The surface this nanobody covered was a mostly helical face of an AraC/XylS-type helix-turn-helix domain protein from an Acidobacteriota bacterium, with hydrophobic side chains, a short glycine-containing loop and several arginines. All the structures and binding outcomes here came from computation, and none was measured.

Target sequence: MDHRVEITIRSMTERMAEPLRMPGLADDVRLSPSRLSHLFIRETGVSPVRYLRMVRLGRAARLLDETVLSVKEVMAVVGCTDPSHFSRDFRRLHGAGPRAYRRRCRGPGRQTASAA

Starting nanobody: QVQLVESGGGSAQPGGSLRLSCAVSGSFSDIMMAGWFRQAPGKQRELVARIMSREGETNYADSVKGRFTISRDNGWNTVYLQSNSLKPEDSAVYYCNVLVYDINSDLPKHYWGQGTQVTVSS

Computed backbone of the complex, before any changes:
């Protein structure tokens, strides 16, 4: 994987709660936003914006599973600001809305999904 | 870690079909997305098809839309690319990719196969 894409992914994971913008991400690796976007899609198969969303939703699922934070508090920790977009995107990625996901993970017969 | 092994490549005539398979093995908590990429000699690698995890949303490159279909089994043990109506311009090495969420590192990780050659005669 291109080193500049790796740096960008690291920034997304370390700074996900911040309002990360394409110009800032591209500047960190000395590319234009357009050039970073094309390079990132070539290397990963998704745009930087969609990738960041996926990173945030992945962390959100862990927080819902392992903490007592409310959905609103989870959103704040991962840098998501729109509740309707968050819930829709979370369902698309994880197969259930945030509250339903939490109930599934905490049920009496909960199984750890550490392997396929 | 995850290992990907592509198979099903080979030679085809124009208008023919090939079914590419990507066997997914190893330990992972959640597959977020799978995709097929291809690279022809002297060209950059390009996205061919992508399938998102739970809801099954798919996306295709314009050059293959209507001809190629990405799919997977229910357990994500295998990801497929059904490649119909093949053209000489489809000749390339095809790579499988998955994006997994690694719960131990709390990071997304990409895994790539070694590739399978598809050759469509002119």
């Amino acid at each position: 994987m291109d080193h500049r894409v790796e740096i960008t992914i690291r920034s997304m994971t370390e700074r996900m709660a911040e309002p990360l913008r394409m110009p800032g991400l591209a500047d960190d690796v000395r590319l234009s936003p357009s050039r970073l976007s094309h390079l990132f899609i070539r290397e990963t198969g998704v745009s930087p914006v969609r990738y960041l969303r996926m990173v945030r939703l992945g962390r959100a699922a862990r927080l819902l599973d392992e903490t007592v934070l409310s959905v609103k508090e989870v959103m704040a920790v991962v840098g998501c600001t729109d509740p309707s977009h968050f819930s829709r995107d979370f369902r698309r990625l994880h197969g259930a809305g945030p509250r339903a996901y939490r109930r599934r993970c905490r049920g009496p017969g909960r199984q750890t999904a550490s392997a396929a | 870690q995850v290992q990907l092994v592509e198979s099903g490549g080979g030679s085809a005539q124009p208008g023919g079909s090939l079914r590419l398979s990507c066997a997914v093995s190893g330990s992972f908590s959640d597959i977020m997305m799978a995709g097929w990429f291809r690279q022809a000699p002297g060209k950059q690698r390009e996205l061919v098809a992508r399938i998102m995890s739970r809801e099954g949303e798919t996306n295709y490159a314009d050059s293959v839309k209507g001809r190629f279909t990405i799919s997977r089994d229910n357990g994500w043990n295998t990801v497929y690319l059904q490649s119909n109506s093949l053209k000489p311009e489809d000749s390339a090495v095809y790579y499988c990719n998955v994006l997994v969420y690694d719960i131990n590192s709390d990071l997304p990780k990409h895994y790539w196969g070694q590739g399978t050659q598809v050759t469509v005669s002119s």

Numbering runs sequentially along each chain, without an antibody scheme. At the start, the binder's CDR1 lay on target Met54 and Leu93, while CDR2 reached from target Gly45 to the stretch between Arg92 and Gly95. CDR3 covered target Thr13 and the helix from Tyr51 to Arg59, and framework residues met target Arg42, Glu43 and Gly45. Each trial made one mutation in the binder and was compared with the best design so far, initially the starting sequence.

Trial 1 changed isoleucine 103 to methionine in CDR3, giving a binder predicted to be on par with the start. The isoleucine had only grazed target Arg62. The methionine made a backbone hydrogen bond to that arginine and rested against target Asp65, but these additions apparently counted for little, and the mutation was not kept.

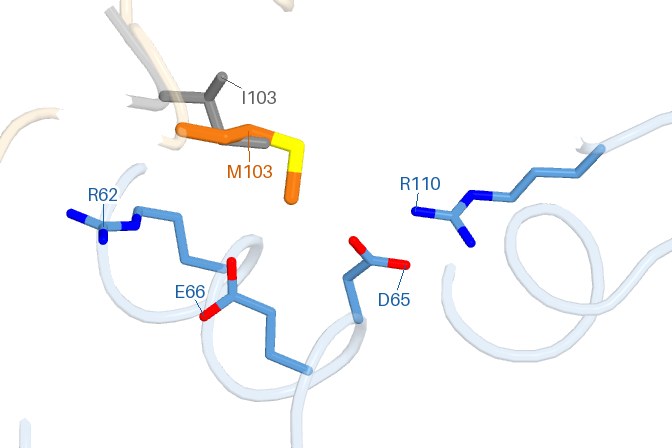
Isoleucine 103 (gray) to methionine (orange), with target Arg62, Asp65, Glu66 and Arg110 in blue. Each close-up shows one of several predicted models, with close polar atoms joined by dashes; the discussion ignores those that don't recur across predictions.

In trial 2, aspartate 30 to threonine in CDR1 presumably left binding about where it was. The aspartate had brushed target His94, whereas the threonine packed against target Leu93. Binder Met33 gained target Gly45, but binder Arg54 and His110 lost packing on target His94 and Tyr51, respectively. Gains and losses may have cancelled, and Asp30 stayed.

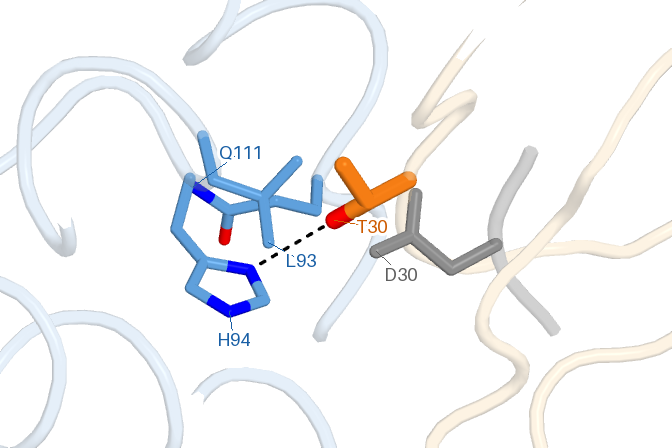
Aspartate 30 to threonine, with target Leu93, His94 and Gln111.

Trial 3, isoleucine 103 to glutamine, kept predicted binding steady. Like methionine, glutamine made a backbone hydrogen bond to target Arg62, while binder His110 stopped packing on target Tyr51. With polar and nonpolar side chains faring alike, this position seemed undemanding, and isoleucine was retained.

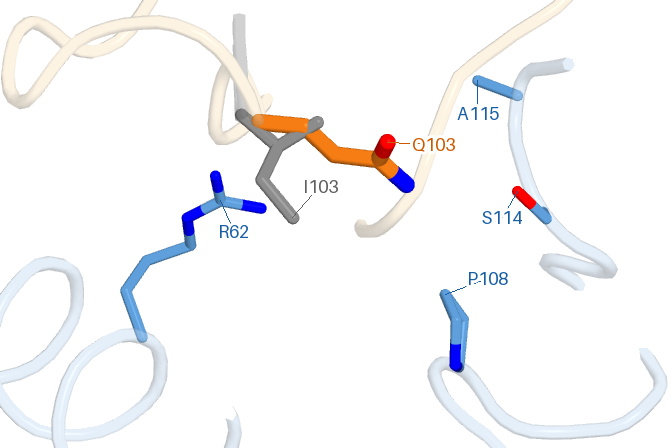
Isoleucine 103 to glutamine, with target Arg62, Pro108, Ser114 and Ala115.

For modelled binding, asparagine 97 to aspartate in trial 4 was inconsequential. This CDR3 residue went from skimming target Thr44 to having no lasting contact. Binder Arg50 gained a hydrogen bond to the backbone of that threonine and moved clear of the like-charged target Arg50. Binder Met32 and Met33 also picked up target Gly58 and Tyr51, respectively. The contacts did not explain the lack of benefit, and the mutation was dropped.

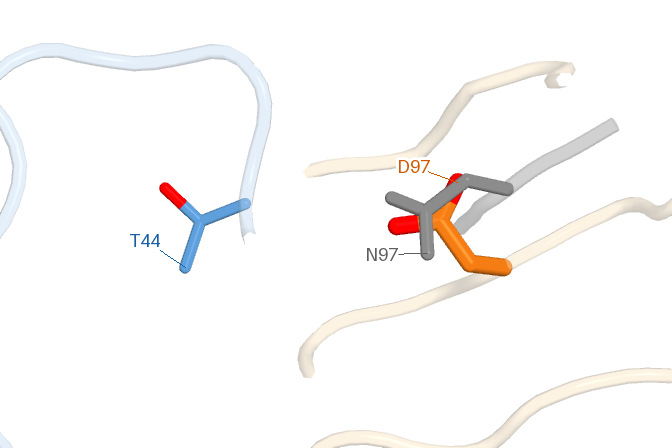
Asparagine 97 to aspartate, with target Thr44.

Trial 5 took methionine 33 to arginine in CDR1, likely making a far poorer binder. The methionine had packed against target Met54, and the variant could not be placed on the target with any confidence. Arginine probably brought a charge into a nonpolar patch, where shedding its water would be costly. Met33 stayed.

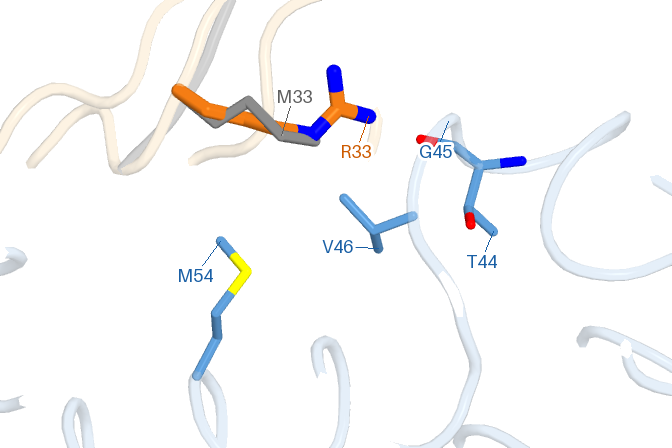
Methionine 33 to arginine, overlaid on the earlier design's pose, with target Thr44, Gly45, Val46 and Met54.

In trial 6, phenylalanine 28 to tryptophan in CDR1 presumably left the binder level with the start. The phenylalanine had lightly touched target Ala113. Tryptophan made a main-chain hydrogen bond with it and leaned on target Ser114. Both belong to the target's C-terminal tail, which may be too mobile to offer much grip, and the mutation was not adopted.

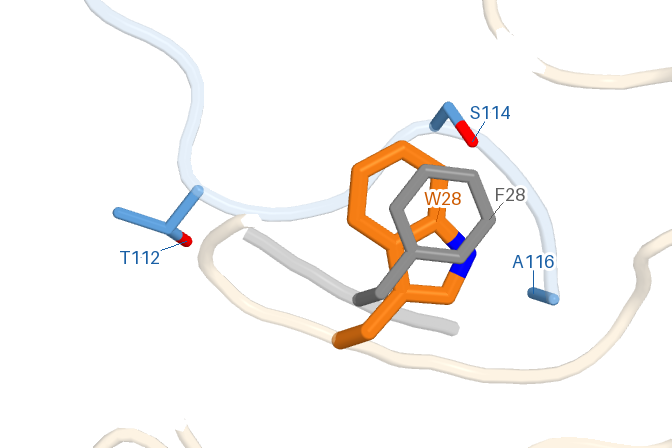
Phenylalanine 28 to tryptophan, with target Thr112, Ser114 and Ala116.

Trial 7, glutamate 57 to tyrosine in CDR2, lowered predicted binding. The glutamate had formed a salt bridge with target Arg50, while the tyrosine merely packed against it. The negative charge plausibly mattered all the more because the binder's own Arg50 sat near that target arginine. Glu57 was kept.

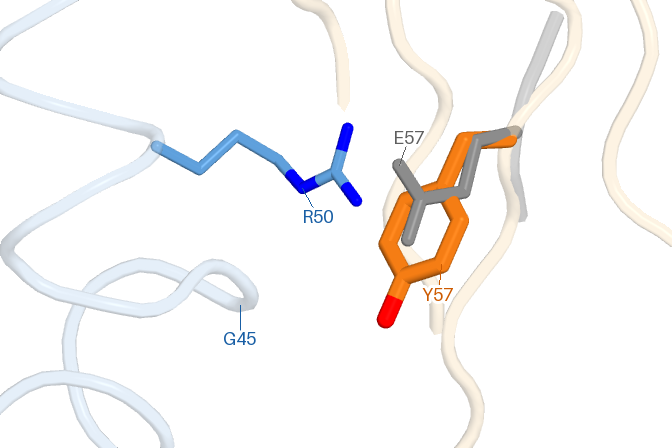
Glutamate 57 to tyrosine, with the old binder overlaid on the new pose, beside target Gly45 and Arg50.

For expected binding, leucine 99 to tyrosine in trial 8 was harmful. Both side chains at this CDR3 position packed against target Tyr51 and Met54, but with tyrosine, binder Pro108 lost target Val55. The longer, hydroxyl-tipped side chain may have fitted this hydrophobic spot poorly and disturbed the loop, and the leucine remained.

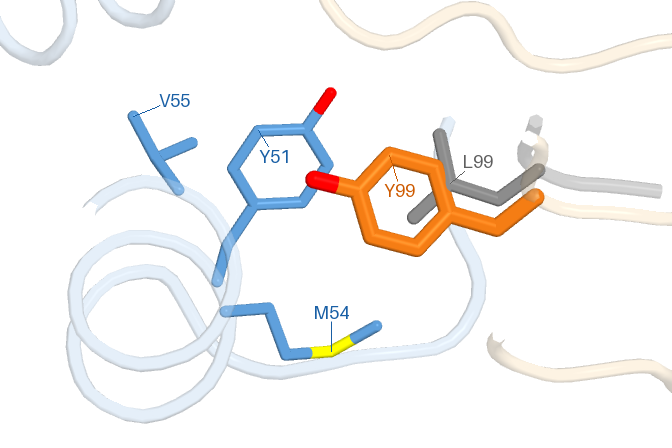
Leucine 99 to tyrosine, with target Tyr51, Met54 and Val55.

Trial 9 changed phenylalanine 28 to tyrosine, for a binder predicted to match the start. The faint contact with target Ala113 disappeared and nothing stable replaced it. Together with the tryptophan result, this suggested that touching the target's tail hardly mattered. Phe28 stayed.

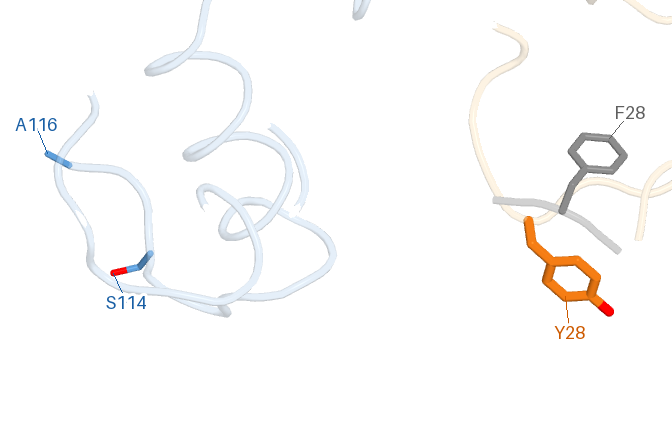
Phenylalanine 28 to tyrosine, with target Ser114 and Ala116.

In trial 10, methionine 52 to isoleucine in CDR2 presumably made the binder far superior to the start. The methionine had lain against target Met54. The isoleucine packed on target Arg50 instead, and neighbouring binder Ser53 gained packing on target Leu93. A shorter, branched and less flexible hydrophobic side chain may have seated the loop better, though the contact changes were modest for so large an effect. This became the best design so far.

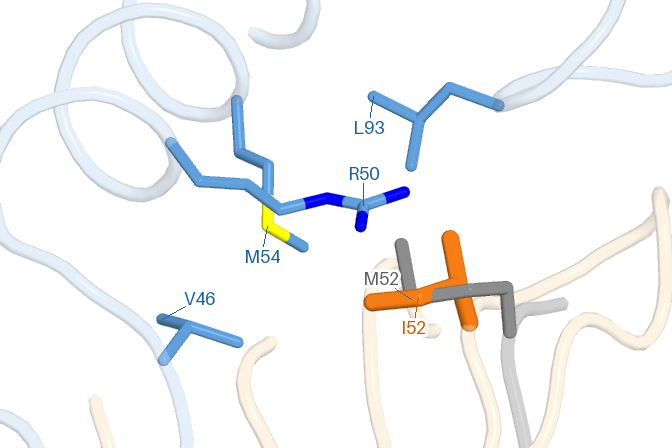
Methionine 52 to isoleucine, with target Val46, Arg50, Met54 and Leu93.

Trial 11, glutamate 57 to aspartate on the new Ile52 background, held computed binding steady. The shorter acid preserved the salt bridge with target Arg50, and binder Ile103 gained packing on target Arg62. Set beside the tyrosine result, this implied that charge mattered more than length at position 57. The glutamate was retained.

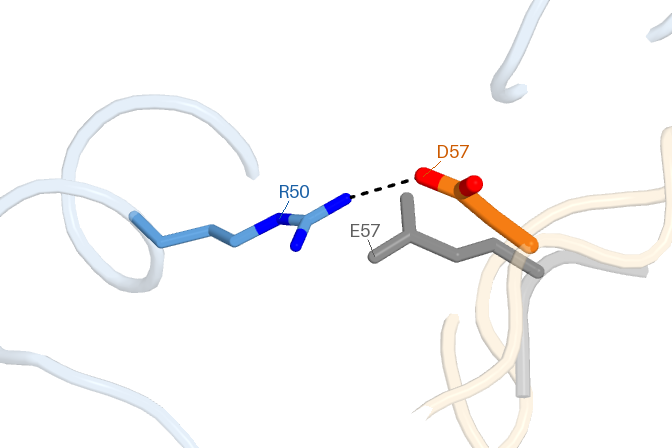
Glutamate 57 to aspartate, with target Arg50.

For predicted binding, histidine 110 to phenylalanine in trial 12 made little difference. The CDR3 histidine had packed on target Met1, Thr44 and Tyr51 and hydrogen bonded to the tyrosine. Phenylalanine gave up that bond and traded Met1 for target Ile9. Binder Arg50 gained packing on target Gly45, while binder Pro108 lost target Thr13. Hydrophobic ring contact perhaps made up for the hydrogen bond, and His110 stayed.

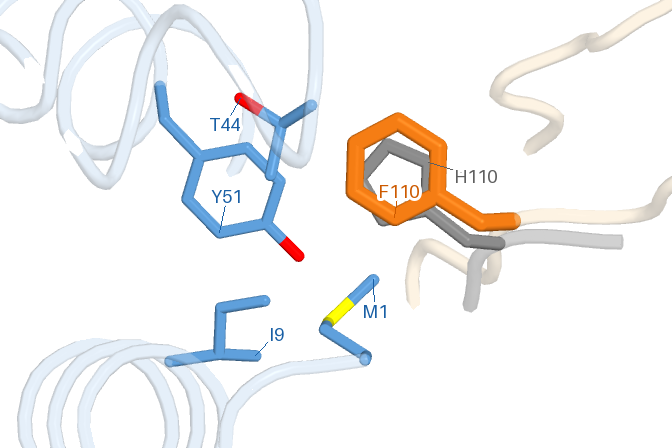
Histidine 110 to phenylalanine, with target Met1, Ile9, Thr44 and Tyr51.

Trial 13 took serine 53 to phenylalanine in CDR2, giving a binder likely on par with the best design so far. The serine had packed on target Leu93 and hydrogen bonded to its backbone, whereas the ring found no stable partner. Among other shifts, binder Met32 lost target Leu93, binder Gln44 lost its hydrogen bond to target Arg42, and binder Asp106 came near the like-charged target Glu66. The contacts did not explain why this cost so little. The mutation was set aside.

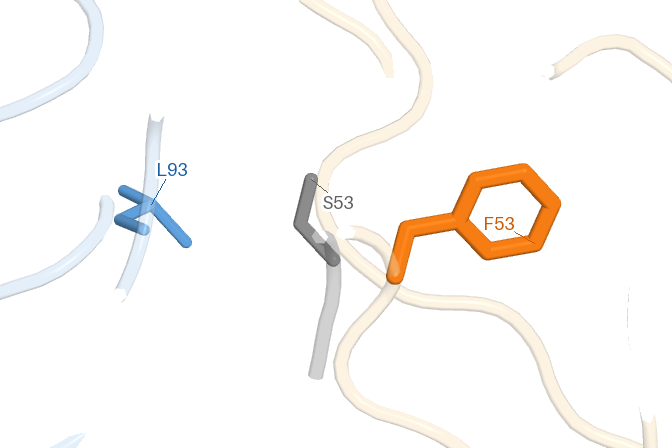
Serine 53 to phenylalanine, with target Leu93.

In trial 14, leucine 99 to phenylalanine presumably made the binder neither better nor worse, and it was not kept. On this background the leucine packed only on target Tyr51, and the ring reached target Met54 as well. That hinted that tyrosine's earlier problem was its hydroxyl more than its ring, although the two trials also differed at binder position 52.

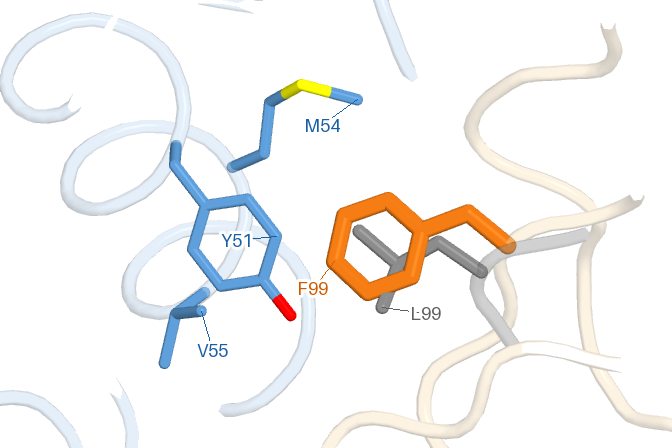
Leucine 99 to phenylalanine, with target Tyr51, Met54 and Val55.

Trial 15, arginine 54 to lysine in CDR2, left modelled binding about the same. Both residues lay against target His94 and Gly95. A hydrogen bond to the backbone of His94 gave way to a main-chain bond with target Arg92, and binder Arg45 lost its salt bridge with target Glu43. Either long, basic side chain seemed adequate, and arginine stayed.

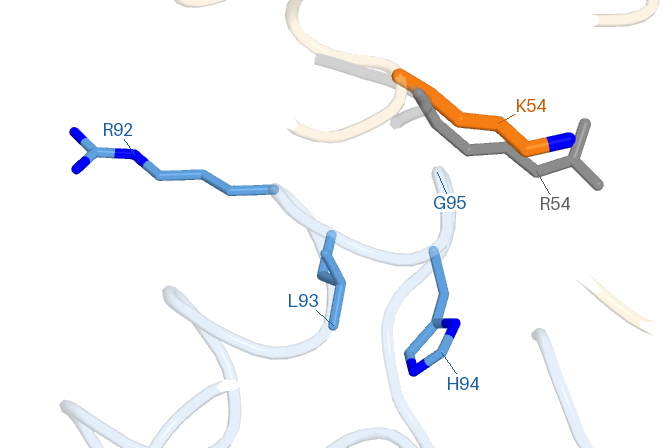
Arginine 54 to lysine, with target Arg92, Leu93, His94 and Gly95.

For expected binding, isoleucine 52 to asparagine in trial 16 was very harmful. The isoleucine had packed against target Arg50, and the variant yielded no reliable complex. Since methionine had also been workable, the likely trouble was a polar amide at a site that needed a hydrophobic side chain. Ile52 was kept.

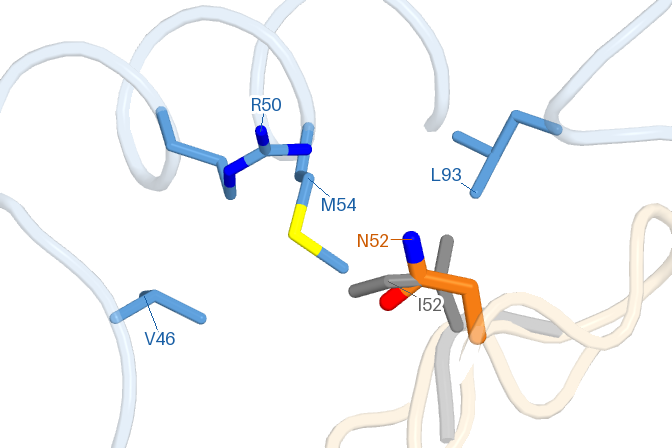
Isoleucine 52 to asparagine, with target Val46, Arg50, Met54 and Leu93.

Trial 17 changed serine 53 to glycine, likely making a better binder than the best design so far. Glycine gave up the serine's packing and hydrogen bond at target Leu93, only grazing it and target Arg92. Binder Arg54, however, exchanged its bond to the backbone of target His94 for a main-chain bond with Leu93. Binder Pro108 and His110 lost target Thr13 and Thr44, respectively. Phenylalanine had also removed the serine's contacts without benefit, so the gain may have come from glycine's small size and backbone freedom. Gly53 was carried forward with Ile52.

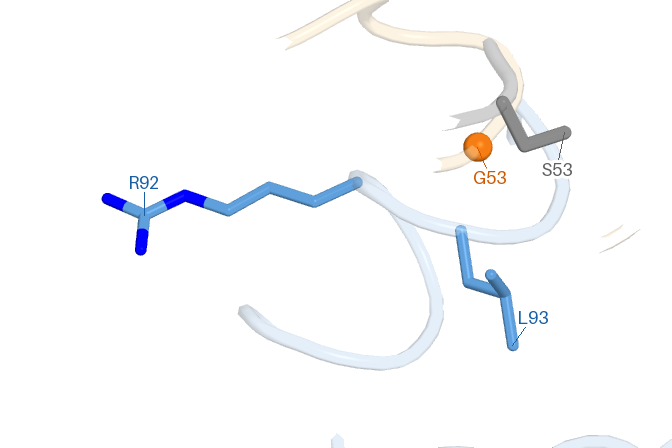
Serine 53 to glycine, with target Arg92 and Leu93.

In trial 18, serine 29 to tyrosine in CDR1 presumably made the binder superior to the best design so far. The serine had made no consistent contact, whereas the tyrosine packed on target Arg62. Aromatic rings often lie favorably against arginine, and this one apparently outweighed the loss of a salt bridge between binder Asp106 and the same residue. Tyr29 was carried forward too.

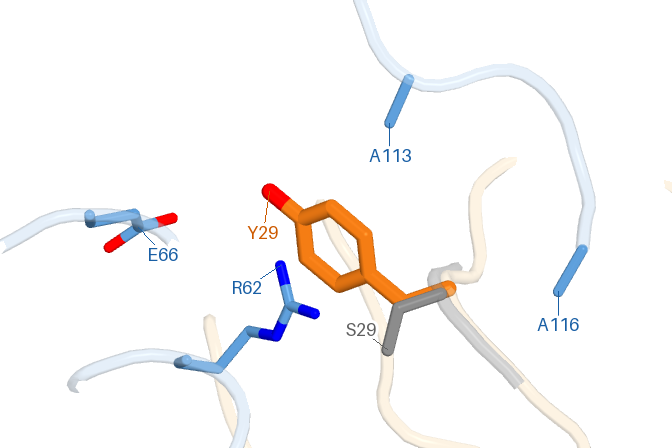
Serine 29 to tyrosine, with target Arg62, Glu66, Ala113 and Ala116.

Trial 19, leucine 107 to tyrosine in CDR3, lowered predicted binding. The tyrosine packed on target Thr13 as the leucine had, but binder Tyr101 lost target Arg59 and binder Pro108 lost target Val55. The bulkier residue may have nudged CDR3 away from that helix, and the leucine stayed.

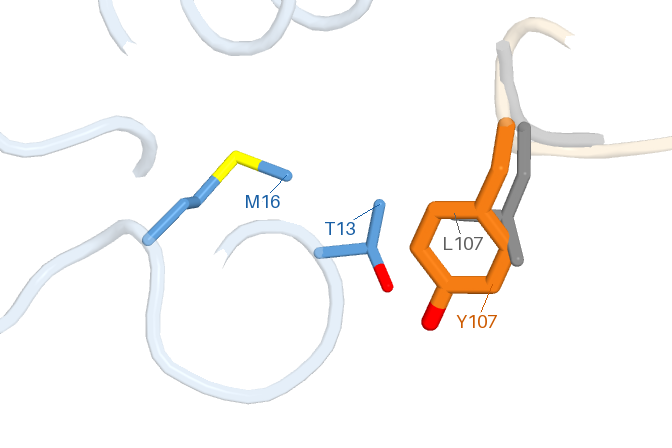
Leucine 107 to tyrosine, with target Thr13 and Met16.

The best design overall came from trial 18 and combined methionine 52 to isoleucine, serine 53 to glycine and serine 29 to tyrosine. It was predicted to bind far better than the start, with a confidently modelled interface.

Final nanobody: QVQLVESGGGSAQPGGSLRLSCAVSGSFYDIMMAGWFRQAPGKQRELVARIIGREGETNYADSVKGRFTISRDNGWNTVYLQSNSLKPEDSAVYYCNVLVYDINSDLPKHYWGQGTQVTVSS

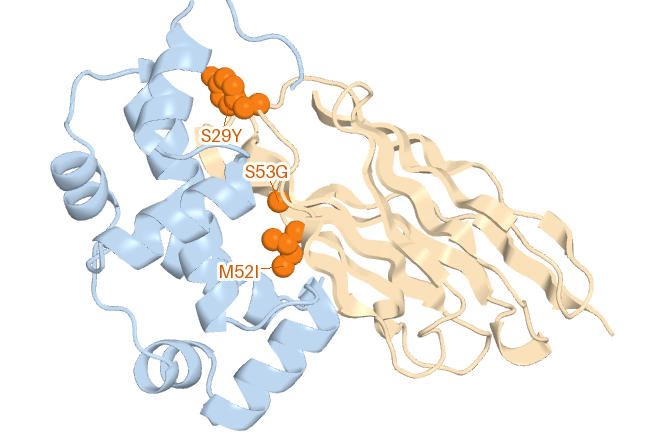
The final complex, with the target in pale blue, the binder in pale orange and side chains that differ from the start as orange spheres.

The predictions favored a hydrophobic centre around target Met54, which binder Met32, Met33 and Ile52 all touched in the final complex. Isoleucine did best at 52, while asparagine there and arginine at 33 were the most damaging mutations. Next door, glycine was preferred at 53, with binder Arg54 and Glu55 pairing backbone to backbone with the target around Arg92 and Leu93.

Around that centre, the predictions favored an acid at binder position 57 facing target Arg50, and tyrosine at 29 against target Arg62. Binder Arg45 and Asp106 formed salt bridges with target Glu43 and Arg59, though neither was tested directly. In CDR3, leucine or phenylalanine at 99 and histidine or phenylalanine at 110 suited target Tyr51, and leucine at 107 suited target Thr13. Extra contacts from positions 28, 30 and 103 brought no predicted gain. The things to avoid were polar or charged side chains in the hydrophobic centre, loss of the acid at 57, and tyrosine at 99 or 107, each of which pulled binder Pro108 off target Val55.